The target is a putative bacterial endonuclease. Its site consists mainly of one helix face, where a tryptophan sits among charged residues, and a neighbouring loop.

Target sequence: MCAHSANRSYWVYILTNQRNGTLYVGVTNSLERRIWEHKTKAIEGFTKQYGLTQLVHFESFRDVSTAIAREKEIKGWLRRRKLALIEEANPQWTDLSAGWFGSSLDSSLRSE

Starting nanobody (VHH): QLQLVESGGGLVQPGGSLRLSCAASGFTFSPYTMAWVRQPHGKGLEYIATIFALGLDAWYSDSVKGRFTISRDNAKNTLYLQMNSLKPEDTAMYYCARLVETGGIVTIDYKGQGTQVTVSS

All structures and binding outcomes here are computed, and none is measured. Numbering is sequential along each chain, not by an antibody scheme, and residues belong to the binder unless marked as the target's.

Initially, Y47, T50, F52, W59 and L99 surround target W36, while D57 and E101 form salt bridges with target R33 and K39, respectively. Each step alters the template, the best design so far.

In step 1, predicted binding after T50W, E101N and V106Q is sharply reduced. No reliable pose emerges. Crowding at target W36, loss of the E101 salt bridge, or disturbed V106 packing against target K39, T40 and F101 could each contribute.

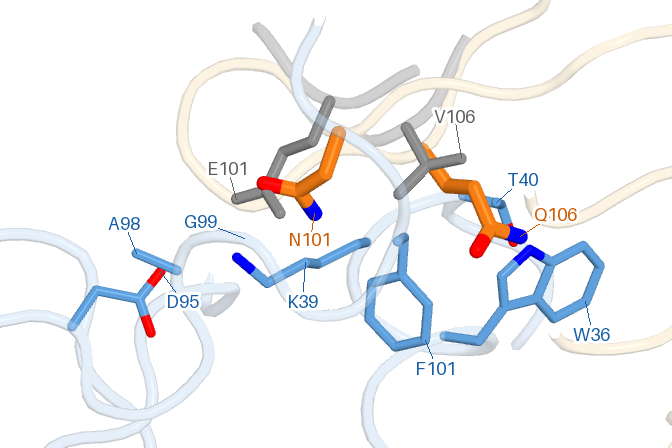
E101N and V106Q overlaid on the earlier pose near target W36, K39 and F101, with old side chains gray, new ones orange and target residues blue. These views use one predicted model apiece and draw its polar contacts as dashes; the text goes by what most predictions agree on, which may be fewer bonds.

For the Y32E, A58E and V106T variant of step 2, we'd expect weaker binding than the template's. Its placement is uncertain. The changes remove the ring that meets target R110, add negative charge and make position 106 more polar, but their effects cannot be separated.

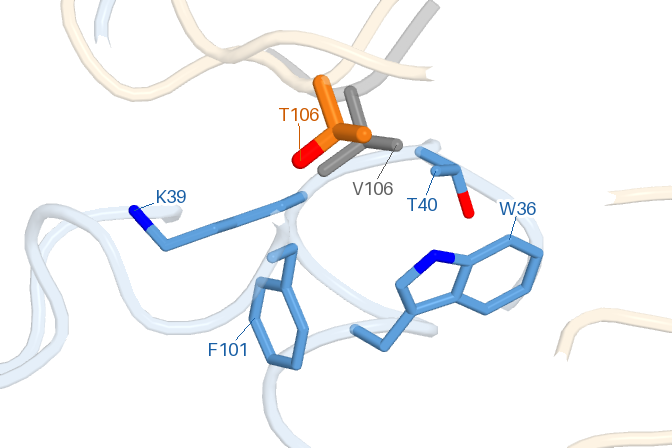
V106T with target W36, K39, T40 and F101.

When step 3 introduces F52Q and W59I, modelled binding declines. Both original rings lie against target R33 and W36, and W59 hydrogen-bonds to target E37. Lost aromatic surface is a plausible cause, though there is no dependable pose to confirm it.

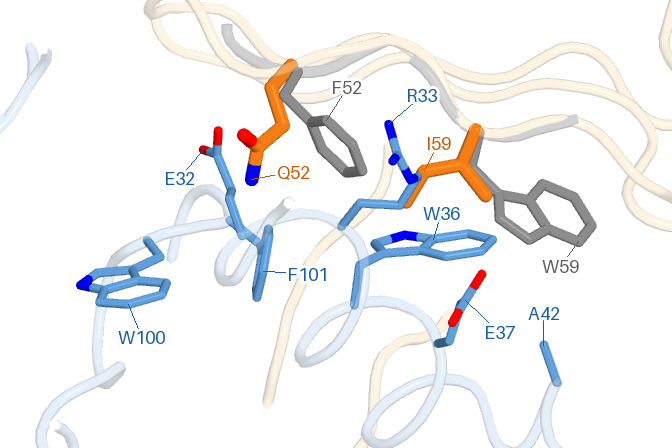
F52Q and W59I overlaid on the earlier pose near target R33, W36 and E37.

With A53R in step 4, the nanobody is predicted to bind better. In CDR2, the second binding loop, alanine has no stable contact, whereas arginine hydrogen-bonds to the backbone of target G99. Its reach probably lets it donate to an otherwise distant carbonyl. A53R joins the template.

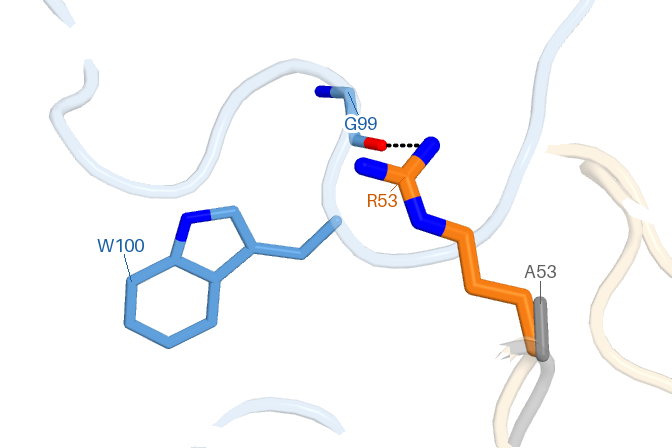
A53R with target G99 and W100.

Predicted binding after step 5's P31N, G55S and G104S is improved. S55 gains hydrogen bonds to target E32, and neighbouring L54 now engages target E32 and W100. Position 104 trades a backbone bond to target T53 for a bond to target D95, while position 31 stays peripheral. The small hydroxyl groups may explain the gain, but no change is isolated. All three are kept.

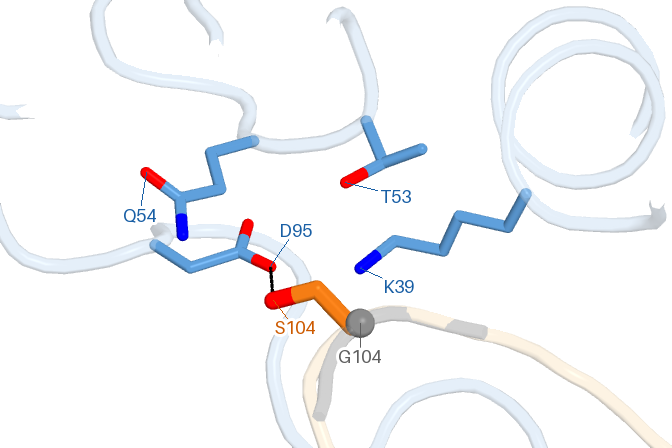
G104S with target K39, T53, Q54 and D95.

For L99Q and E101I in step 6, we'd expect weaker binding than the template's. Packing on target W36 gives way to a hydrogen bond from Q99. I101 touches target K39, A98 and F101 but cannot form a salt bridge. The new contacts apparently fail to compensate.

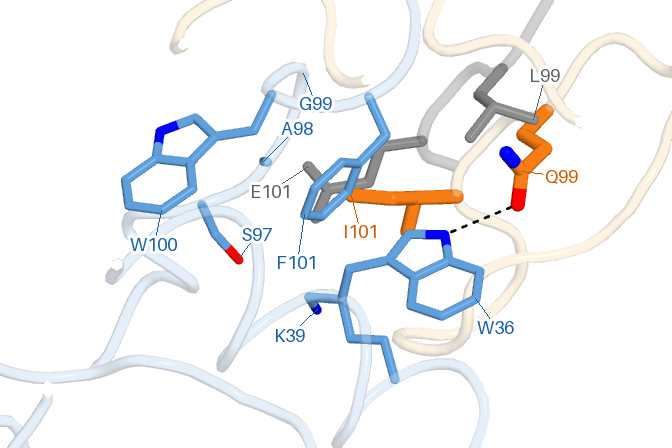
L99Q and E101I with target W36, K39, A98 and F101.

When R53Q, W59M and S104Q enter in step 7, computed binding falls steeply. The replaced residues hydrogen-bond to the target's G99–W100 backbone, E37 and D95, respectively. Disturbing these separate anchors together may be why no clear pose is found.

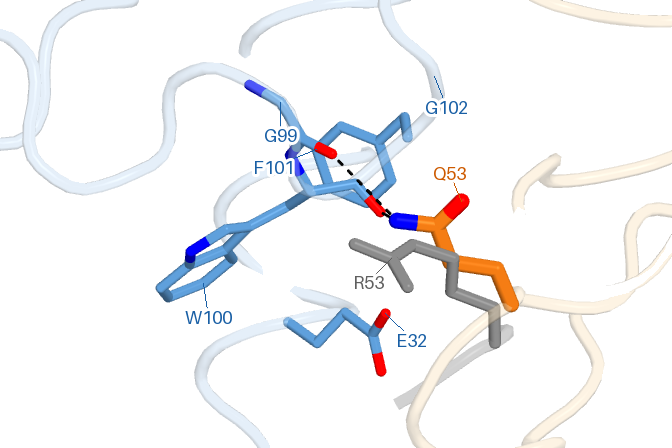
R53Q with target E32, G99 and W100.

As for S55R and A58E in step 8, the nanobody is predicted to bind about as well as before. Positions 54 and 55 lose their hydrogen bonds to target E32, while E58 retains the backbone bond to target R33. New packing on target T40, T53 and F101 may offset the losses. The template is unchanged.

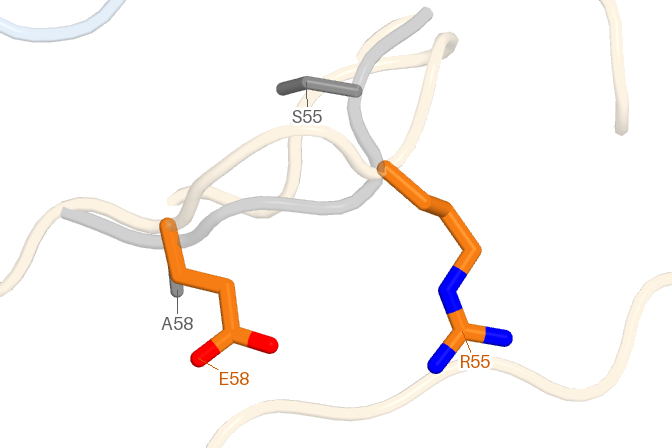
S55R and A58E, with the old binder overlaid on the new pose.

Modelled binding after S55Y and V106W in step 9 is greatly reduced. In the template, S55 bonds to target E32 and V106 nestles among target W36, K39 and F101. Large rings may not fit these places, though the variant's geometry is unresolved.

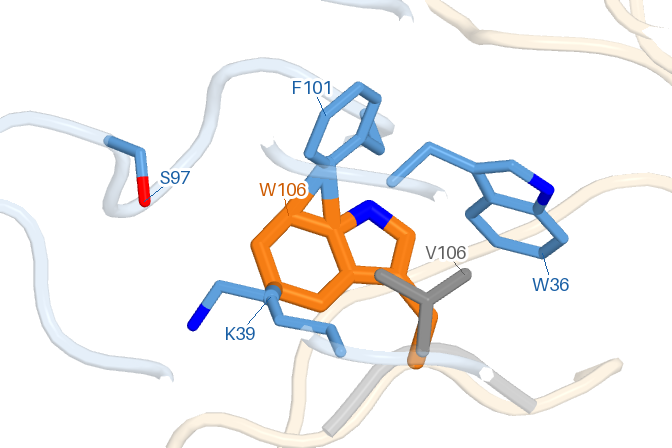
V106W with target W36, K39 and F101.

Step 10's V106L and D109T variant is expected to bind more weakly than the template. Leucine still touches target K39 and F101, but loses the packing on target W36 and the backbone pairing with target K39. Position 109 has no lasting contact either way, so valine's compact shape is the likelier factor.

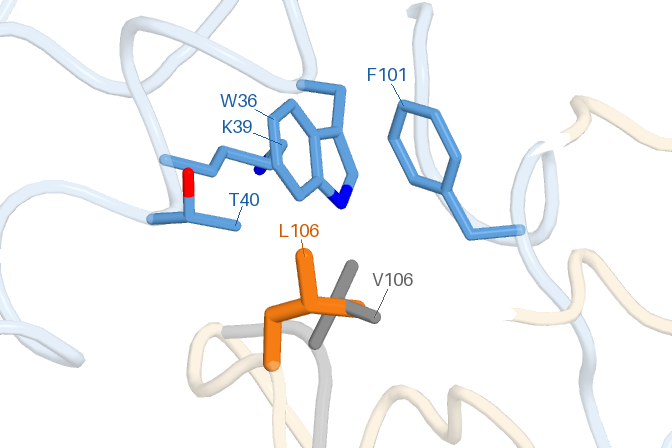
V106L with target W36, K39, T40 and F101.

When step 11 introduces F52H and I105L, predicted binding drops sharply. F52 had rested against target E32, R33, W36 and F101, and I105 against target K41. The variant cannot be placed reliably, but a smaller, more polar ring may suit the central position poorly.

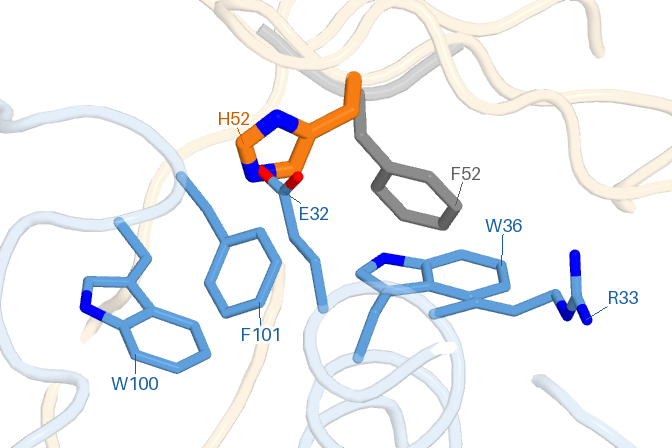
F52H overlaid on the earlier pose near target E32, R33, W36 and F101.

With T33Y alone in step 12, the nanobody ends up binding far worse in the model. This CDR1 threonine pairs its backbone with that of target F101. Tyrosine touches target W100 and F101 but loses the pairing, while F52 parts from target F101 and V106 from target W36. The extra bulk seems to unsettle the surrounding interface.

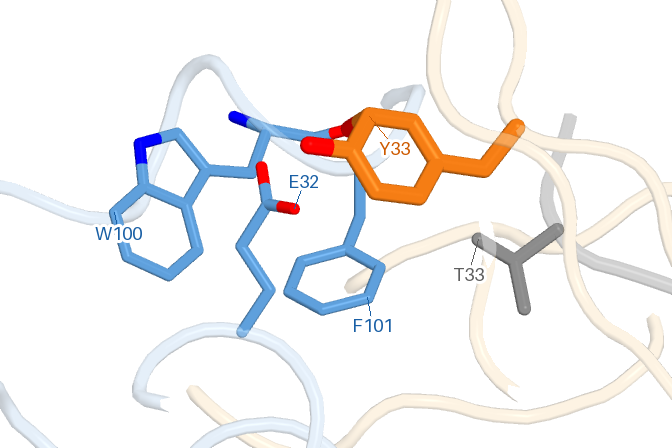
T33Y with target E32, W100 and F101.

Computed binding after F52M and L54G in step 13 is reduced. Methionine keeps the helix contacts but misses target F101, and glycine gives up leucine's packing on target E32 and W100. T33's hold on target F101 and the D57 salt bridge also disappear, suggesting a looser fit.

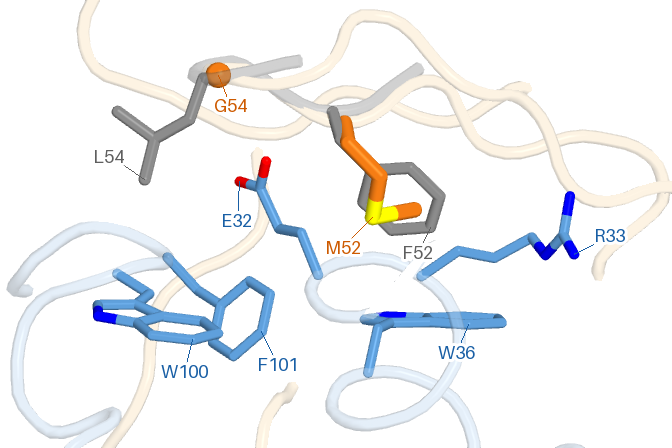
F52M and L54G with target E32, W36, W100 and F101.

For F52M with L99V in step 14, we'd expect much weaker binding than the template's. Both positions keep their partners, so their own contacts do not explain the drop. Elsewhere, target K39 loses its packing with E101 and its backbone pairing with V106.

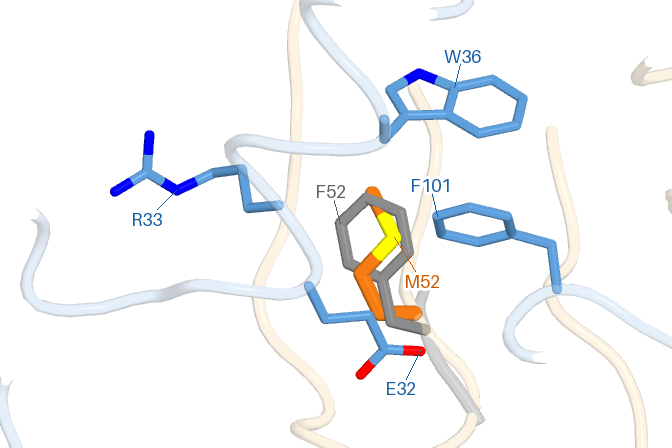
F52M with target E32, R33, W36 and F101.

When Y32S and F52K enter in step 15, modelled binding declines severely. No trustworthy pose results. Serine removes the ring lying on target G102 and S103, and lysine would bring positive charge into a packed position near target R33. Either could be costly.

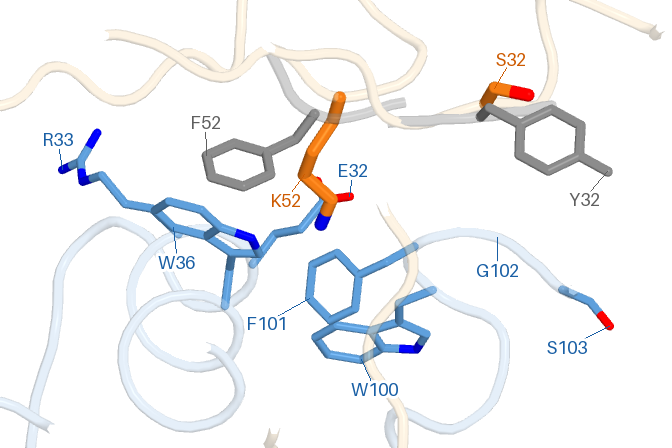
Y32S and F52K overlaid on the earlier pose near target R33, W36, G102 and S103.

As for E101N and I105L in step 16, the nanobody is predicted to bind better. In CDR3, E101 had paired with target K39 but lay near the like-charged target D95. The neutral N101 instead hydrogen-bonds to the target backbone at S97 and G99 through G102, plausibly because an amide can both donate and accept. Packing at position 105 shifts from target K41 to target K39 and T53, and S104 bonds to these same residues instead of target D95.

Both changes join the template. Each appeared earlier in a much poorer variant (steps 1 and 11), so a combination's result need not apply to its members.

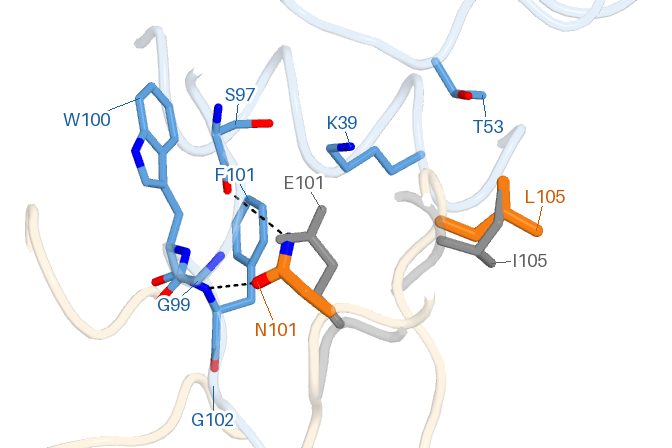
E101N and I105L with target K39, T53, S97 and G99 through G102.

Predicted binding after L99I and L105R in step 17 is strongly reduced. I99 still meets target W36, but R105 only grazes target K39 and leaves target T53. Y32 and W59 also lose hydrogen bonds. Altered branching at 99 or added charge near the target lysine may be responsible.

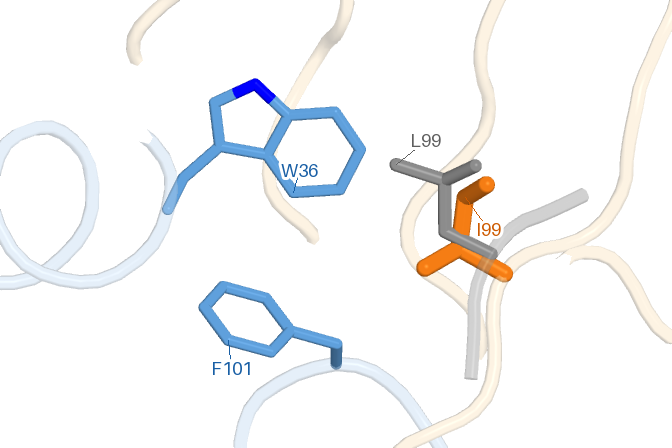
L99I with target W36 and F101.

For L56G and A58T in step 18, we'd expect weaker binding than the template's. Position 56 makes no stable contact in either form, and position 58 keeps its backbone bond to target R33. The losses lie elsewhere, in the D57 salt bridge and N101's contacts with target G99.

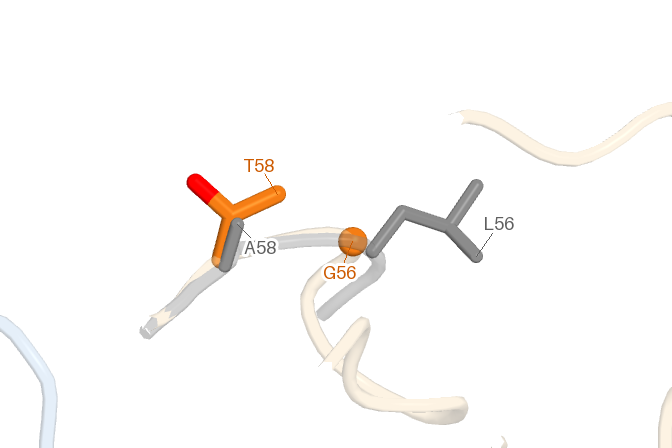
L56G and A58T on the binder.

When step 19 introduces A58T alone, computed binding declines. The backbone bond to target R33 persists, but N101 loses contact with target A98 and G99 as CDR3 gains contacts at target K39 and K41. Threonine is thus unfavorable even without L56G, perhaps through an indirect shift in the pose.

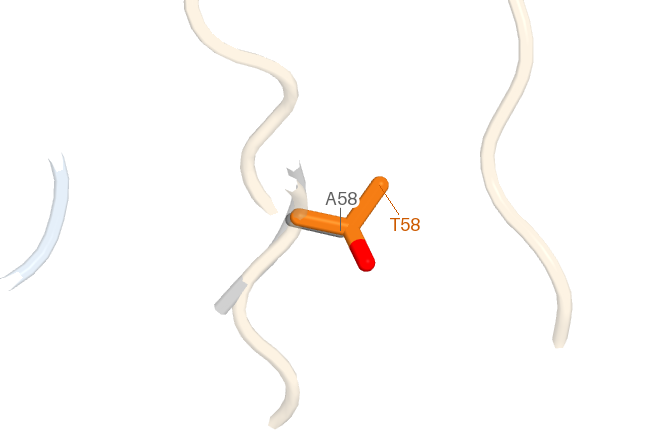
A58T on the binder.

The best design is the template from step 16, carrying P31N, A53R, G55S, E101N, G104S and I105L. Its interface is confidently modelled, and its predicted binding is far better than the starting nanobody's.

Final sequence: QLQLVESGGGLVQPGGSLRLSCAASGFTFSNYTMAWVRQPHGKGLEYIATIFRLSLDAWYSDSVKGRFTISRDNAKNTLYLQMNSLKPEDTAMYYCARLVNTGSLVTIDYKGQGTQVTVSS

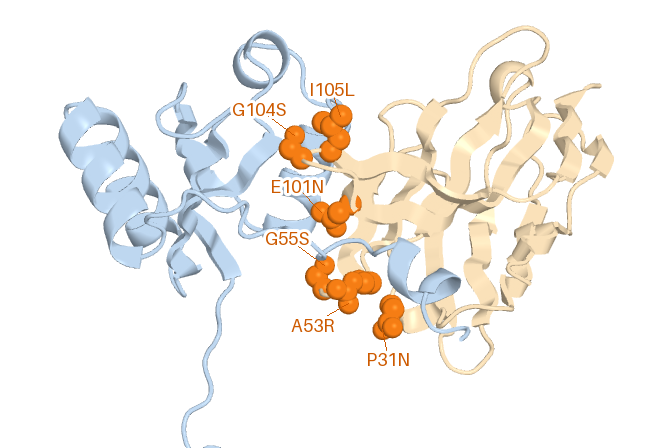
The final complex, with the target pale blue, the binder pale orange and side chains that differ from the start as orange spheres.

The predictions favor a largely aromatic and aliphatic core around target W36: F52 and W59, supported by Y47, T50, L99 and a compact V106 whose backbone pairs with target K39. Around this core they favor hydrogen bonding, with a long donor at 53 and a neutral amide at 101 addressing the target loop's backbone. Y32 and a small T33 meet the same loop, leucines at 54 and 105 add packing, and D57 pairs with target R33. Serines suit 55 and 104, although S55 appears replaceable.

The predictions disfavor tyrosine at 33 and threonine at 58, each tested alone. On the less direct evidence of combined changes, they also argue against replacing F52, W59 or L99, placing a positive charge at 105, or making 106 larger or more polar.